A MoaD/ThiS family protein poses a mixed chemical problem for an antibody. Its surface combines hydrophobic strands, charged side chains and loops with exposed backbone, and burying any polar group costs energy unless the binder supplies a partner for it.

Target sequence: MVRVLFFAGIREITRAKETRVAAGSVEELLRELAARYGPKFQSAVYGPDGLSREAILILNGRHLAHLPDGLKTKLVPGDTVSIFPLVAGG

Starting antibody Fv: VH: QVQLVQSGAEVKKPGASVKVSCKASGYTFTKSIMNWVRQATGQGLEWMGGMQPGNGGTGYAQKFQGRVTMTTNTAISTAYMELSSLRSEDTAVYYCVRGLIISPSSKIEILFDPWGQGTLVTVSS VL: QSVLTQPPSASGTPGQRVTISCSGSSSNIGEFGVSWYQQLPGTAPKLLIYSNNKRPSGVPDRFSGSKSGTSASLAIGGLQSEDEADYYCAALDDDGNLRFVFGGGTRLTVL

This is the structural model for those sequences.
């Protein structure tokens, strides 16, 4: 299980500070979360080219932009993913 | 060595706009958040907002919503902050600063390192 | 009026230890890491402490930080005249809107 932490407006959509998801990659994780939390989550997190420009994703303390495989980055049990908006105000 | 070099001081009249530039070097410009912080004379630090140069995403402090625009030109590793409808209370030193995201102990944190040298913007009649 | 509250001033004599407090809430210091910034007169701020108690390369070990609950503290041991500066604590704040906040600043005078 991968631990997922939510912040700010994303936390308001999920109504949870965290959840746990079985997923083998970042993109699979996001797909599972979108299925779990519905269209508002999908709108907050997805954009035309994958992750929304106004969302920030951190895997085990590393920003997505520093991950060589990006959204295809593999996940293992015990990984922690944090998702939050760049925008202050939601 | 990571370095942020800002444009020179500006003098503006109330109602005008100002656009401050910030040229980055020594790191991959698109892989960090660029932030803007201002400081009025003899006052504290005030975070204005930040942006992700890689995708153009922005987040502005509520106080500046509607007056501030943060942009980049990634081809020359340069960030810009434009503040419109200037008033005398906008007189301040404006800093660009690289935001680094870290996650110690499954928490998130943003740290500001390095800072640009600052750009004094004076708004007077 | 700052979300993070610092005393406006502090003082000490060379060689002494001085502490600067930073008082916050569960939405900032209680949830997120604390950083500290030193601003020498006429200069840009400089990162001094991050993750509550860690020093970046080049910061002397006489600077130390701590956090307890919703409060943080910066300690400066072996006080030197060049430590005369403004000091700011900072953290993320999430009260439904994520933002970055600074304390009001503390002016340290070395007597």
């Amino acid at each position: 299980m991968v631990r997922v932490l939510f912040f700010a407006g994303i936390r308001e959509i999920t109504r949870a500070k965290e959840t746990r998801v079985a997923a083998g990659s970042v993109e699979e994780l996001l797909r599972e979360l979108a299925a779990r939390y519905g269209p508002k989550f999908q709108s907050a997190v997805y954009g035309p080219d994958g992750l929304s420009r106004e969302a920030i994703l951190i895997l085990n303390g590393r920003h997505l932009a520093h991950l060589p495989d990006g959204l295809k980055t593999k996940l293992v049990p015990g990984d922690t993913v944090s998702i939050f908006p760049l925008v202050a105000g939601g | 060595q990571v370095q942020l070099v800002q444009s020179g001081a500006e003098v503006k009249k109330p109602g005008a706009s100002v656009k401050v530039s910030c040229k980055a070097s020594g790191y991959t410009f698109t892989k960090s958040i660029m932030n803007w912080v201002r400081q009025a004379t003899g006052q504290g630090l005030e975070w204005m907002g930040g942006m992700q140069p890689g995708n153009g995403g922005t987040g502005y402090a509520q106080k500046f919503q509607g007056r501030v625009t943060m942009t980049t030109n990634t081809a020359i590793s340069t960030a810009y902050m434009e503040l419109s409808s200037l008033r005398s209370e906008d007189t301040a030193v404006y800093y660009c600063v690289r935001g680094l995201i870290i996650s110690p102990s499954s928490k998130i944190e943003i740290l500001f390192d390095p800072w640009g040298q600052g750009t004094l913007v004076t708004v007077s009649s | 009026q700052s979300v993070l509250t610092q005393p406006p001033s502090a003082s000490g004599t060379p060689g002494q230890r001085v502490t600067i407090s930073c008082s916050g809430s569960s939405s900032n210091i209680g949830e997120f890491g604390v950083s500290w910034y030193q601003q020498l007169p006429g200069t840009a701020p400089k990162l001094l402490i991050y993750s509550n108690n860690k020093r970046p390369s080049g910061v002397p070990d006489r600077f130390s930080g701590s956090k307890s609950g919703t409060s943080a503290s910066l300690a400066i041991g072996g006080l030197q005249s060049e430590d005369e500066a403004d000091y700011y604590c900072a953290a993320l704040d999430d009260d439904g809107n994520l933002r970055f906040v600074f304390g009001g600043g503390t002016r340290l005078t070395v007597l």

All structures and outcomes here are computed, and none has been checked by experiment. Numbering runs sequentially along each chain, with binder residues marked VH or VL. Each step alters the template, the best design so far.

## Step 1

Problem: What does VH N55R, in CDR-H2, do to the starting design?

Solution: It ranks higher and becomes the template. The start has no reliable placement, whereas VH R55 lies against target L51 and hydrogen bonds to the backbone of target L51 and S52. Arginine's length and hydrogen bond donors probably help it reach this loop.

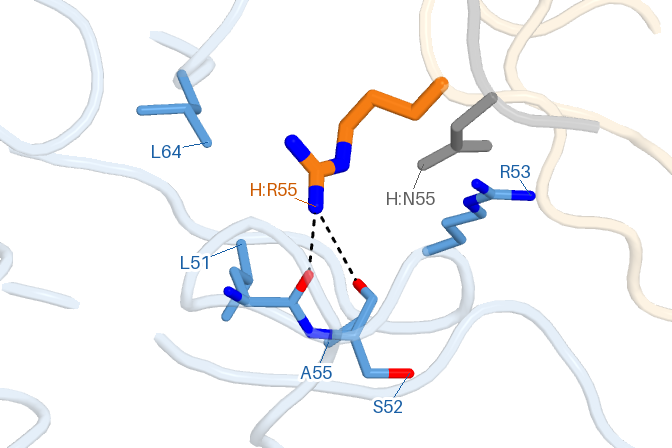
VH N55R near target L51 and S52, with the old side chain gray, the new one orange and target residues blue. Here and below, any dashes link polar atoms that lie close in one sampled model; the text goes by what most predictions agree on, which may be fewer bonds.

## Step 2

Problem: How does VH I33Y/S103V with VL L98M fare?

Solution: Predicted affinity decreases. In the template, VH I33 meets target L86, VH S103 meets target G61, and VL L98 meets target F84. The variant cannot be placed with confidence, and no single substitution can be blamed.

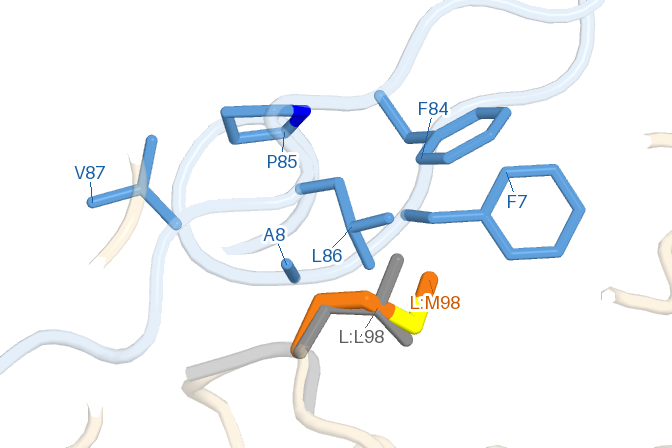
VL L98M near target F84.

## Step 3

Problem: What follows from VH S106N with VL L98G?

Solution: The pair is predicted to boost binding greatly and is carried forward. VH N106 rests against target T80, which serine only grazed. VL G98 gives up leucine's contact with target F84, while VL F32 gains one. VL E31 reaches target F7 and VH R55 reaches target L64, although backbone hydrogen bonds to target S52 and A8 disappear. Removing leucine may make room for the aromatic ring, but neither substitution is tested alone.

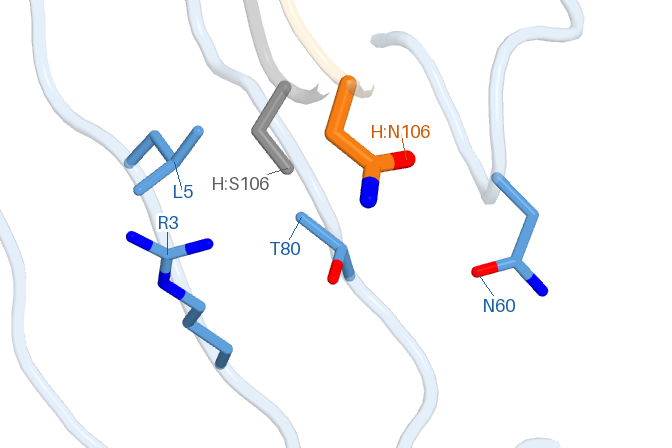
VH S106N near target T80.

## Step 4

Problem: Does VH K31I/R55D with VL G96D help?

Solution: It ranks far lower, with no dependable pose. The template's VH K31 hydrogen bonds through its backbone to target H66, VH R55 to the backbone of target L51, and VL G96 backbone to backbone with target G89. Aspartate cannot mimic arginine's reach or donors, which is one plausible cause.

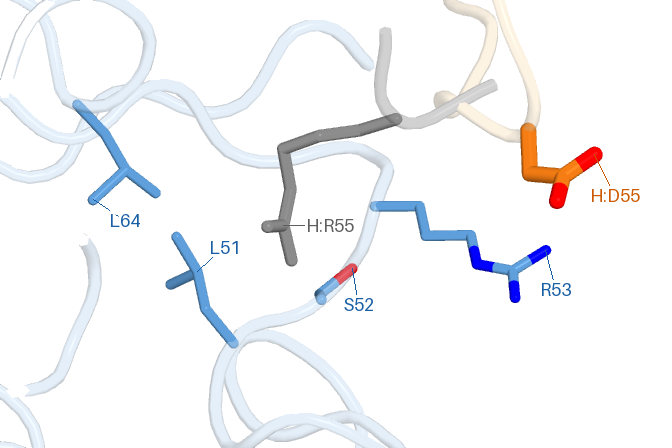
VH R55D, laid onto the template's pose, near target L51 and R53.

## Step 5

Problem: What happens with VH Q52F and VL G96D?

Solution: Predicted affinity decreases sharply, and the placement becomes uncertain. VH Q52 hydrogen bonds to target H63 and the backbone of target R53 and A55, which a phenyl ring cannot do. VL G96D again alters the residue paired with target G89, so either could be responsible.

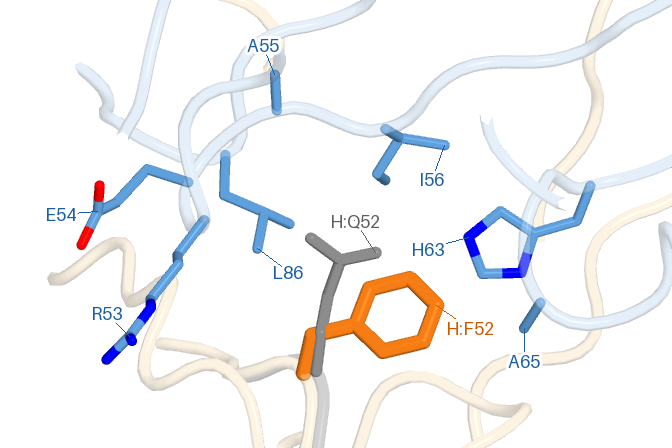
VH Q52F, laid onto the template's pose, near target R53, A55 and H63.

## Step 6

Problem: Where does VH G59A with VL F32P/G96M rank?

Solution: Far lower, and the pose shifts. VH A59 makes firmer contact with target L86, but VL P32 keeps only target F7 of the F7 and F84 rings that phenylalanine spanned. VL M96 loses the bond to target G89, and hydrogen bonds to target H66 and A55 also go. These losses seem to outweigh the new packing.

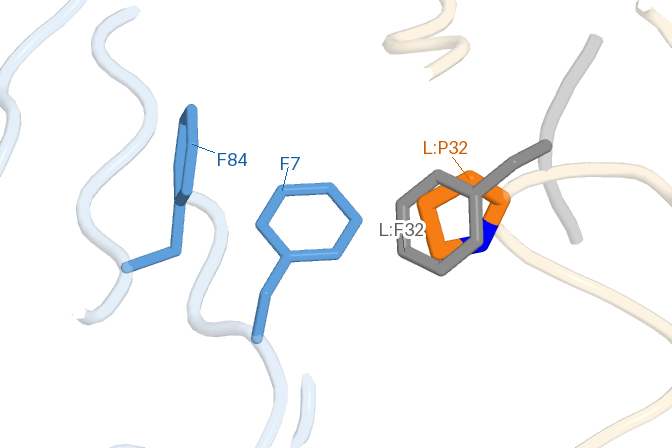
VL F32P near target F7 and F84.

## Step 7

Problem: What is the effect of VH S103G, in CDR-H3?

Solution: It is predicted to diminish binding. Serine nestles against target I58 and G61, whereas glycine only brushes G61. New contacts from VH S105 and VL D94 do not compensate, suggesting that this small side chain fills useful space or steadies the loop.

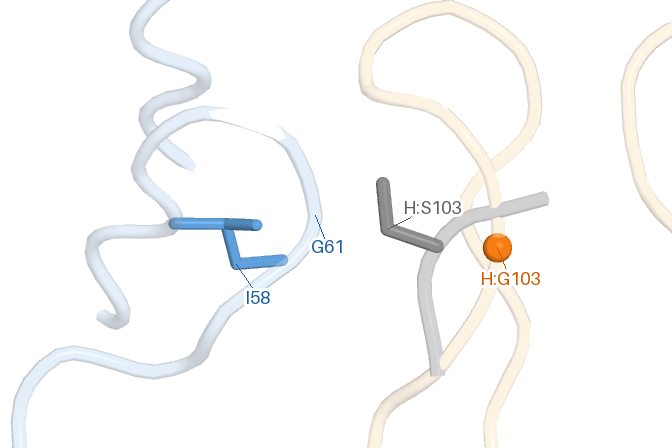
VH S103G near target I58 and G61.

## Step 8

Problem: How does VL E31I, in CDR-L1, compare?

Solution: It ranks lower. Glutamate forms a salt bridge with target R11 and touches target F7, while isoleucine holds no lasting contact. VL R99 also loses its bond to the backbone of target V87. The position appears to favor a negative charge.

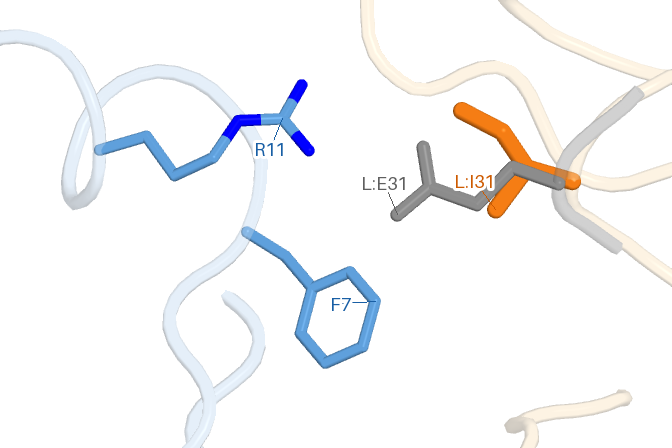
VL E31I near target F7 and R11.

## Step 9

Problem: What comes of VH K31F/R55D/G57D?

Solution: Predicted affinity decreases steeply, and no clear pose remains. The substitutions replace the residues facing target H66 and L51, and add a carboxylate where glycine skims target R53, E54 and L86. Repulsion from target E54 is possible but not isolated.

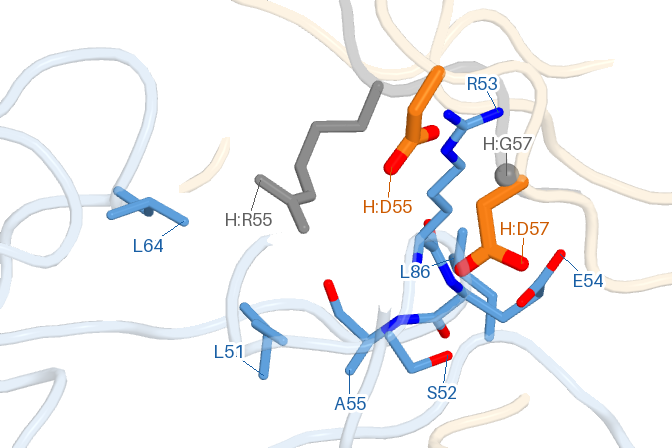
VH R55D/G57D, laid onto the template's pose, near target L51, R53 and E54.

## Step 10

Problem: How does VH R55N/G57H/I101L perform?

Solution: It ranks much lower and has no trustworthy placement. Restoring VH N55 undoes step 1, which probably contributes. Histidine also adds bulk near target E54, and leucine reshapes a side chain fitted against target I56, I58 and H63.

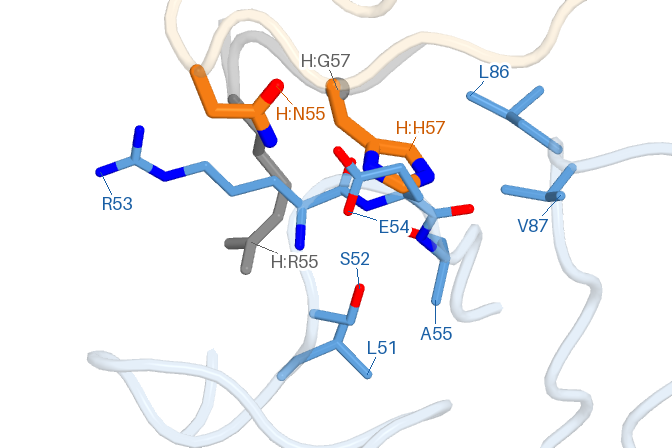
VH R55N/G57H, laid onto the template's pose, near target L51, R53 and E54.

## Step 11

Problem: What does VH G59S/S103D with VL D94Y do?

Solution: The set is predicted to diminish binding severely, leaving the pose unresolved. VL D94 touches target A8 and pairs with target R11, and tyrosine is both larger and uncharged. VH D103 would put a charge beside hydrophobic target I58, and VH S59 a hydroxyl near target L86 and V87. Their shares cannot be separated.

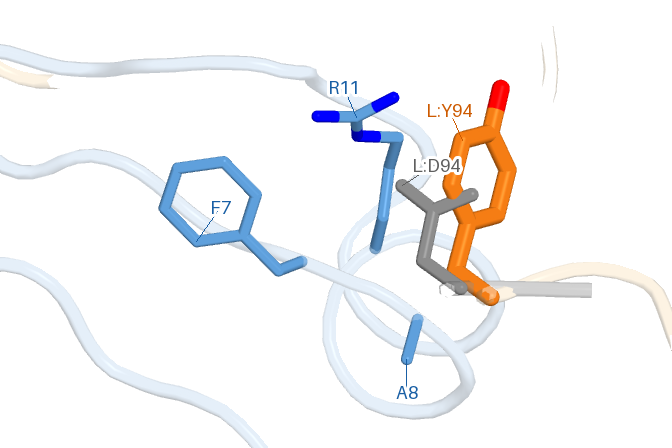
VL D94Y near target A8 and R11.

## Step 12

Problem: What results from VH I102W with VL G33L/D94N?

Solution: Predicted affinity increases, and the template takes all three. VL N94 stays against target A8, exchanging the salt bridge with target R11 for a hydrogen bond to the A8 backbone. Charge is therefore dispensable at this position. VH 102 and VL 33 make no persistent contact before or after, and some packing with target F7 and F84 is lost, so the contacts do not fully explain the gain.

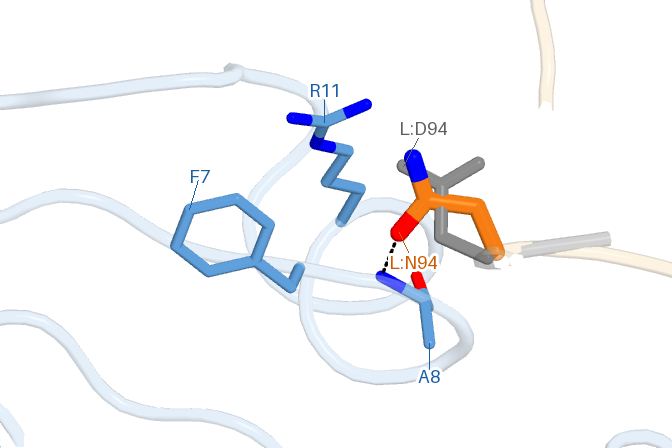
VL D94N near target A8 and R11.

## Step 13

Problem: How does VH S105D with VL L92A fare?

Solution: It ranks higher, and both are kept. VH 105 has no stable contact either way. VL A92 largely withdraws from target F84, while VH I101 and I108 move onto that ring, I101 leaving target I58. VH S103 trades packing with target G61 for a backbone hydrogen bond. The smaller side chain may let CDR-H3 settle, though the credit belongs to the pair.

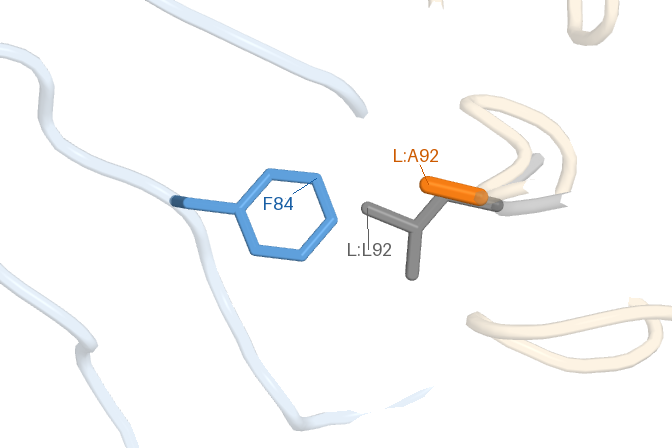
VL L92A near target F84.

## Step 14

Problem: What is the effect of VH G56N with VL R99Q?

Solution: Predicted affinity decreases greatly, and the pose is no longer credible. VL R99 lies against target F84 and hydrogen bonds to the backbone of target P85, V87 and G89. The shorter glutamine is unlikely to sustain that network, although asparagine at VH 56, near target R53, may also interfere.

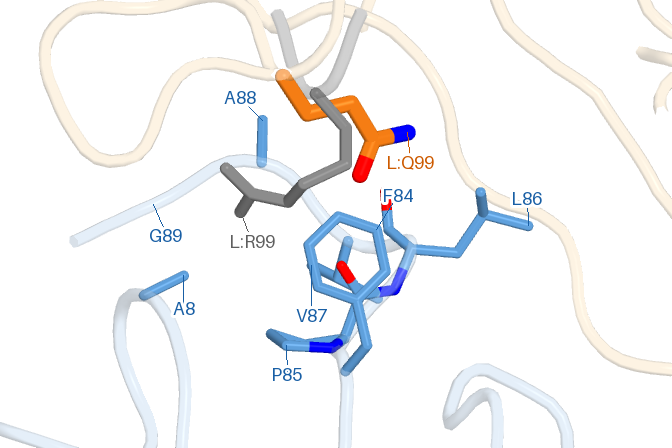
VL R99Q, laid onto the template's pose, near target F84, P85, V87 and G89.

## Step 15

Problem: Does VH G50E/S103T help?

Solution: It ranks far lower, without a convincing placement. Glutamate brings bulk and charge to where glycine just reaches target L86. Threonine adds a branch where serine fits target I58 and bonds to target G61. Crowding at either site could explain the result.

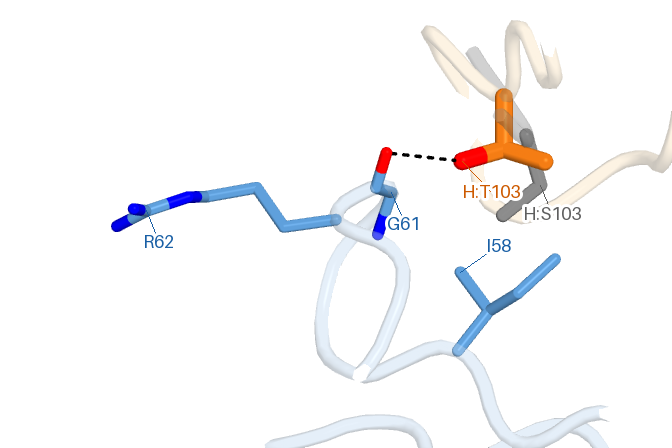
VH S103T near target I58 and G61.

## Step 16

Problem: What happens with VH M51G/R55K and VL F32L?

Solution: The trio is predicted to diminish binding strongly, and the pose becomes doubtful. VH R55 by now bridges to target D49 as well as bonding to the backbone of target L51; lysine keeps the charge but may not serve both. VL L32 removes the ring facing target F7 and F84, and VH G51 removes a side chain that grazes target L86. None is isolated.

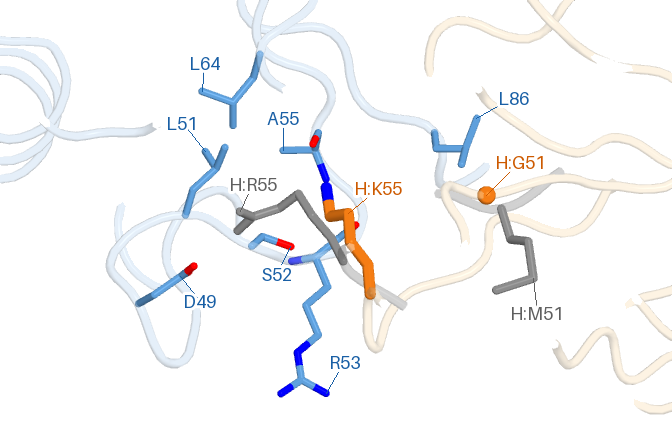
VH M51G/R55K, laid onto the template's pose, near target D49, L51 and L86.

## Step 17

Problem: Where does VL E31P rank?

Solution: Lower. Proline loses the salt bridge with target R11, and closer contact between VL A92 and target F84 does not make up for it. Isoleucine loses the same bridge in step 8, pointing to the missing carboxylate as the common cause.

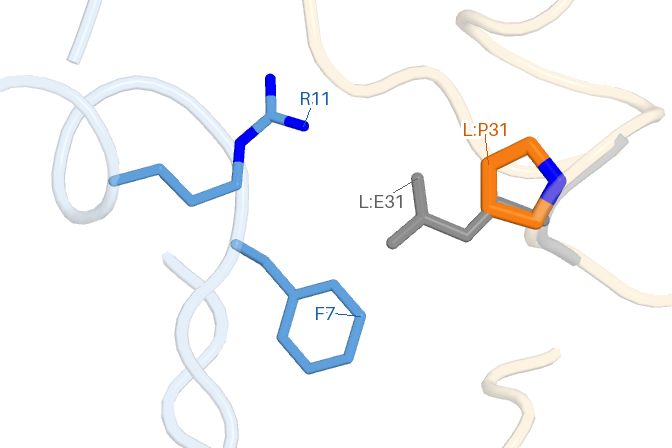
VL E31P near target F7 and R11.

## Step 18

Problem: What follows from VH G59T with VL F32Y?

Solution: Predicted affinity decreases markedly. Tyrosine keeps the contacts with target F7 and F84, and threonine presses against target L86, V87 and A88. However, VH I33, N106 and I108 lose target I56, T80 and I58, respectively. Added bulk may pull the binder off the strands, though either substitution could be the cause.

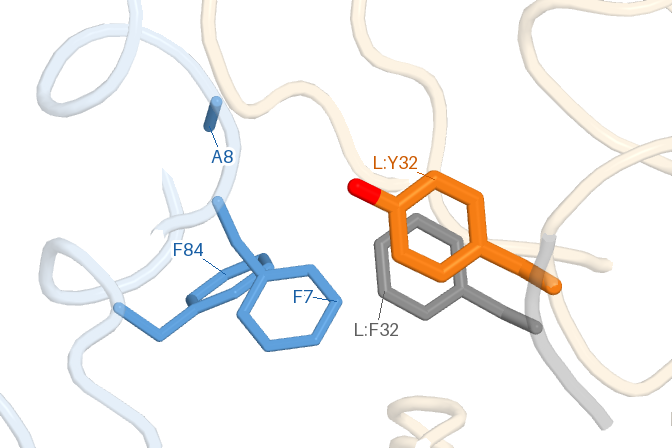
VL F32Y near target F7 and F84.

## What this target wants

The best design comes from step 13 and carries VH N55R/I102W/S105D/S106N with VL G33L/L92A/D94N/L98G. It ranks far higher than the start, and its predicted interface is confident.

Final sequence: VH: QVQLVQSGAEVKKPGASVKVSCKASGYTFTKSIMNWVRQATGQGLEWMGGMQPGRGGTGYAQKFQGRVTMTTNTAISTAYMELSSLRSEDTAVYYCVRGLIWSPDNKIEILFDPWGQGTLVTVSS VL: QSVLTQPPSASGTPGQRVTISCSGSSSNIGEFLVSWYQQLPGTAPKLLIYSNNKRPSGVPDRFSGSKSGTSASLAIGGLQSEDEADYYCAAADNDGNGRFVFGGGTRLTVL

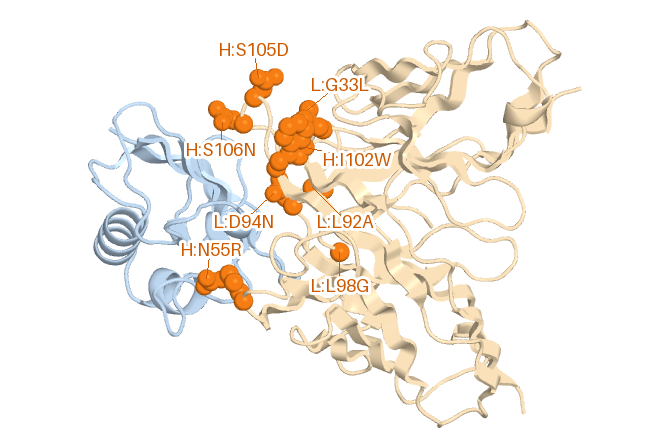
The final complex, with the target pale blue, the binder pale orange and side chains that differ from the start as orange spheres.

The predictions favor hydrophobic cover for target F7, I56, I58 and F84, supplied by VH I33, I101 and I108 with VL F32 and F100. Small residues at VL 92 and 98 appear to leave room for it.

Around this core, they favor arginine at VH 55 for target D49 and the L51 backbone, glutamate at VL 31 for target R11, and serine at VH 103 beside target I58 and G61, each supported by a single substitution. Evidence from combined substitutions also favors hydrogen bonding side chains at VH Q52 and VL R99, and asparagines at VH 106 and VL 94. VH K31 holds target H66.

The predictions argue against removing these polar anchors and, less conclusively, against enlarging the glycines at VH 50, 56, 57 and 59 or VL 96, since every variant that does so ranks far lower.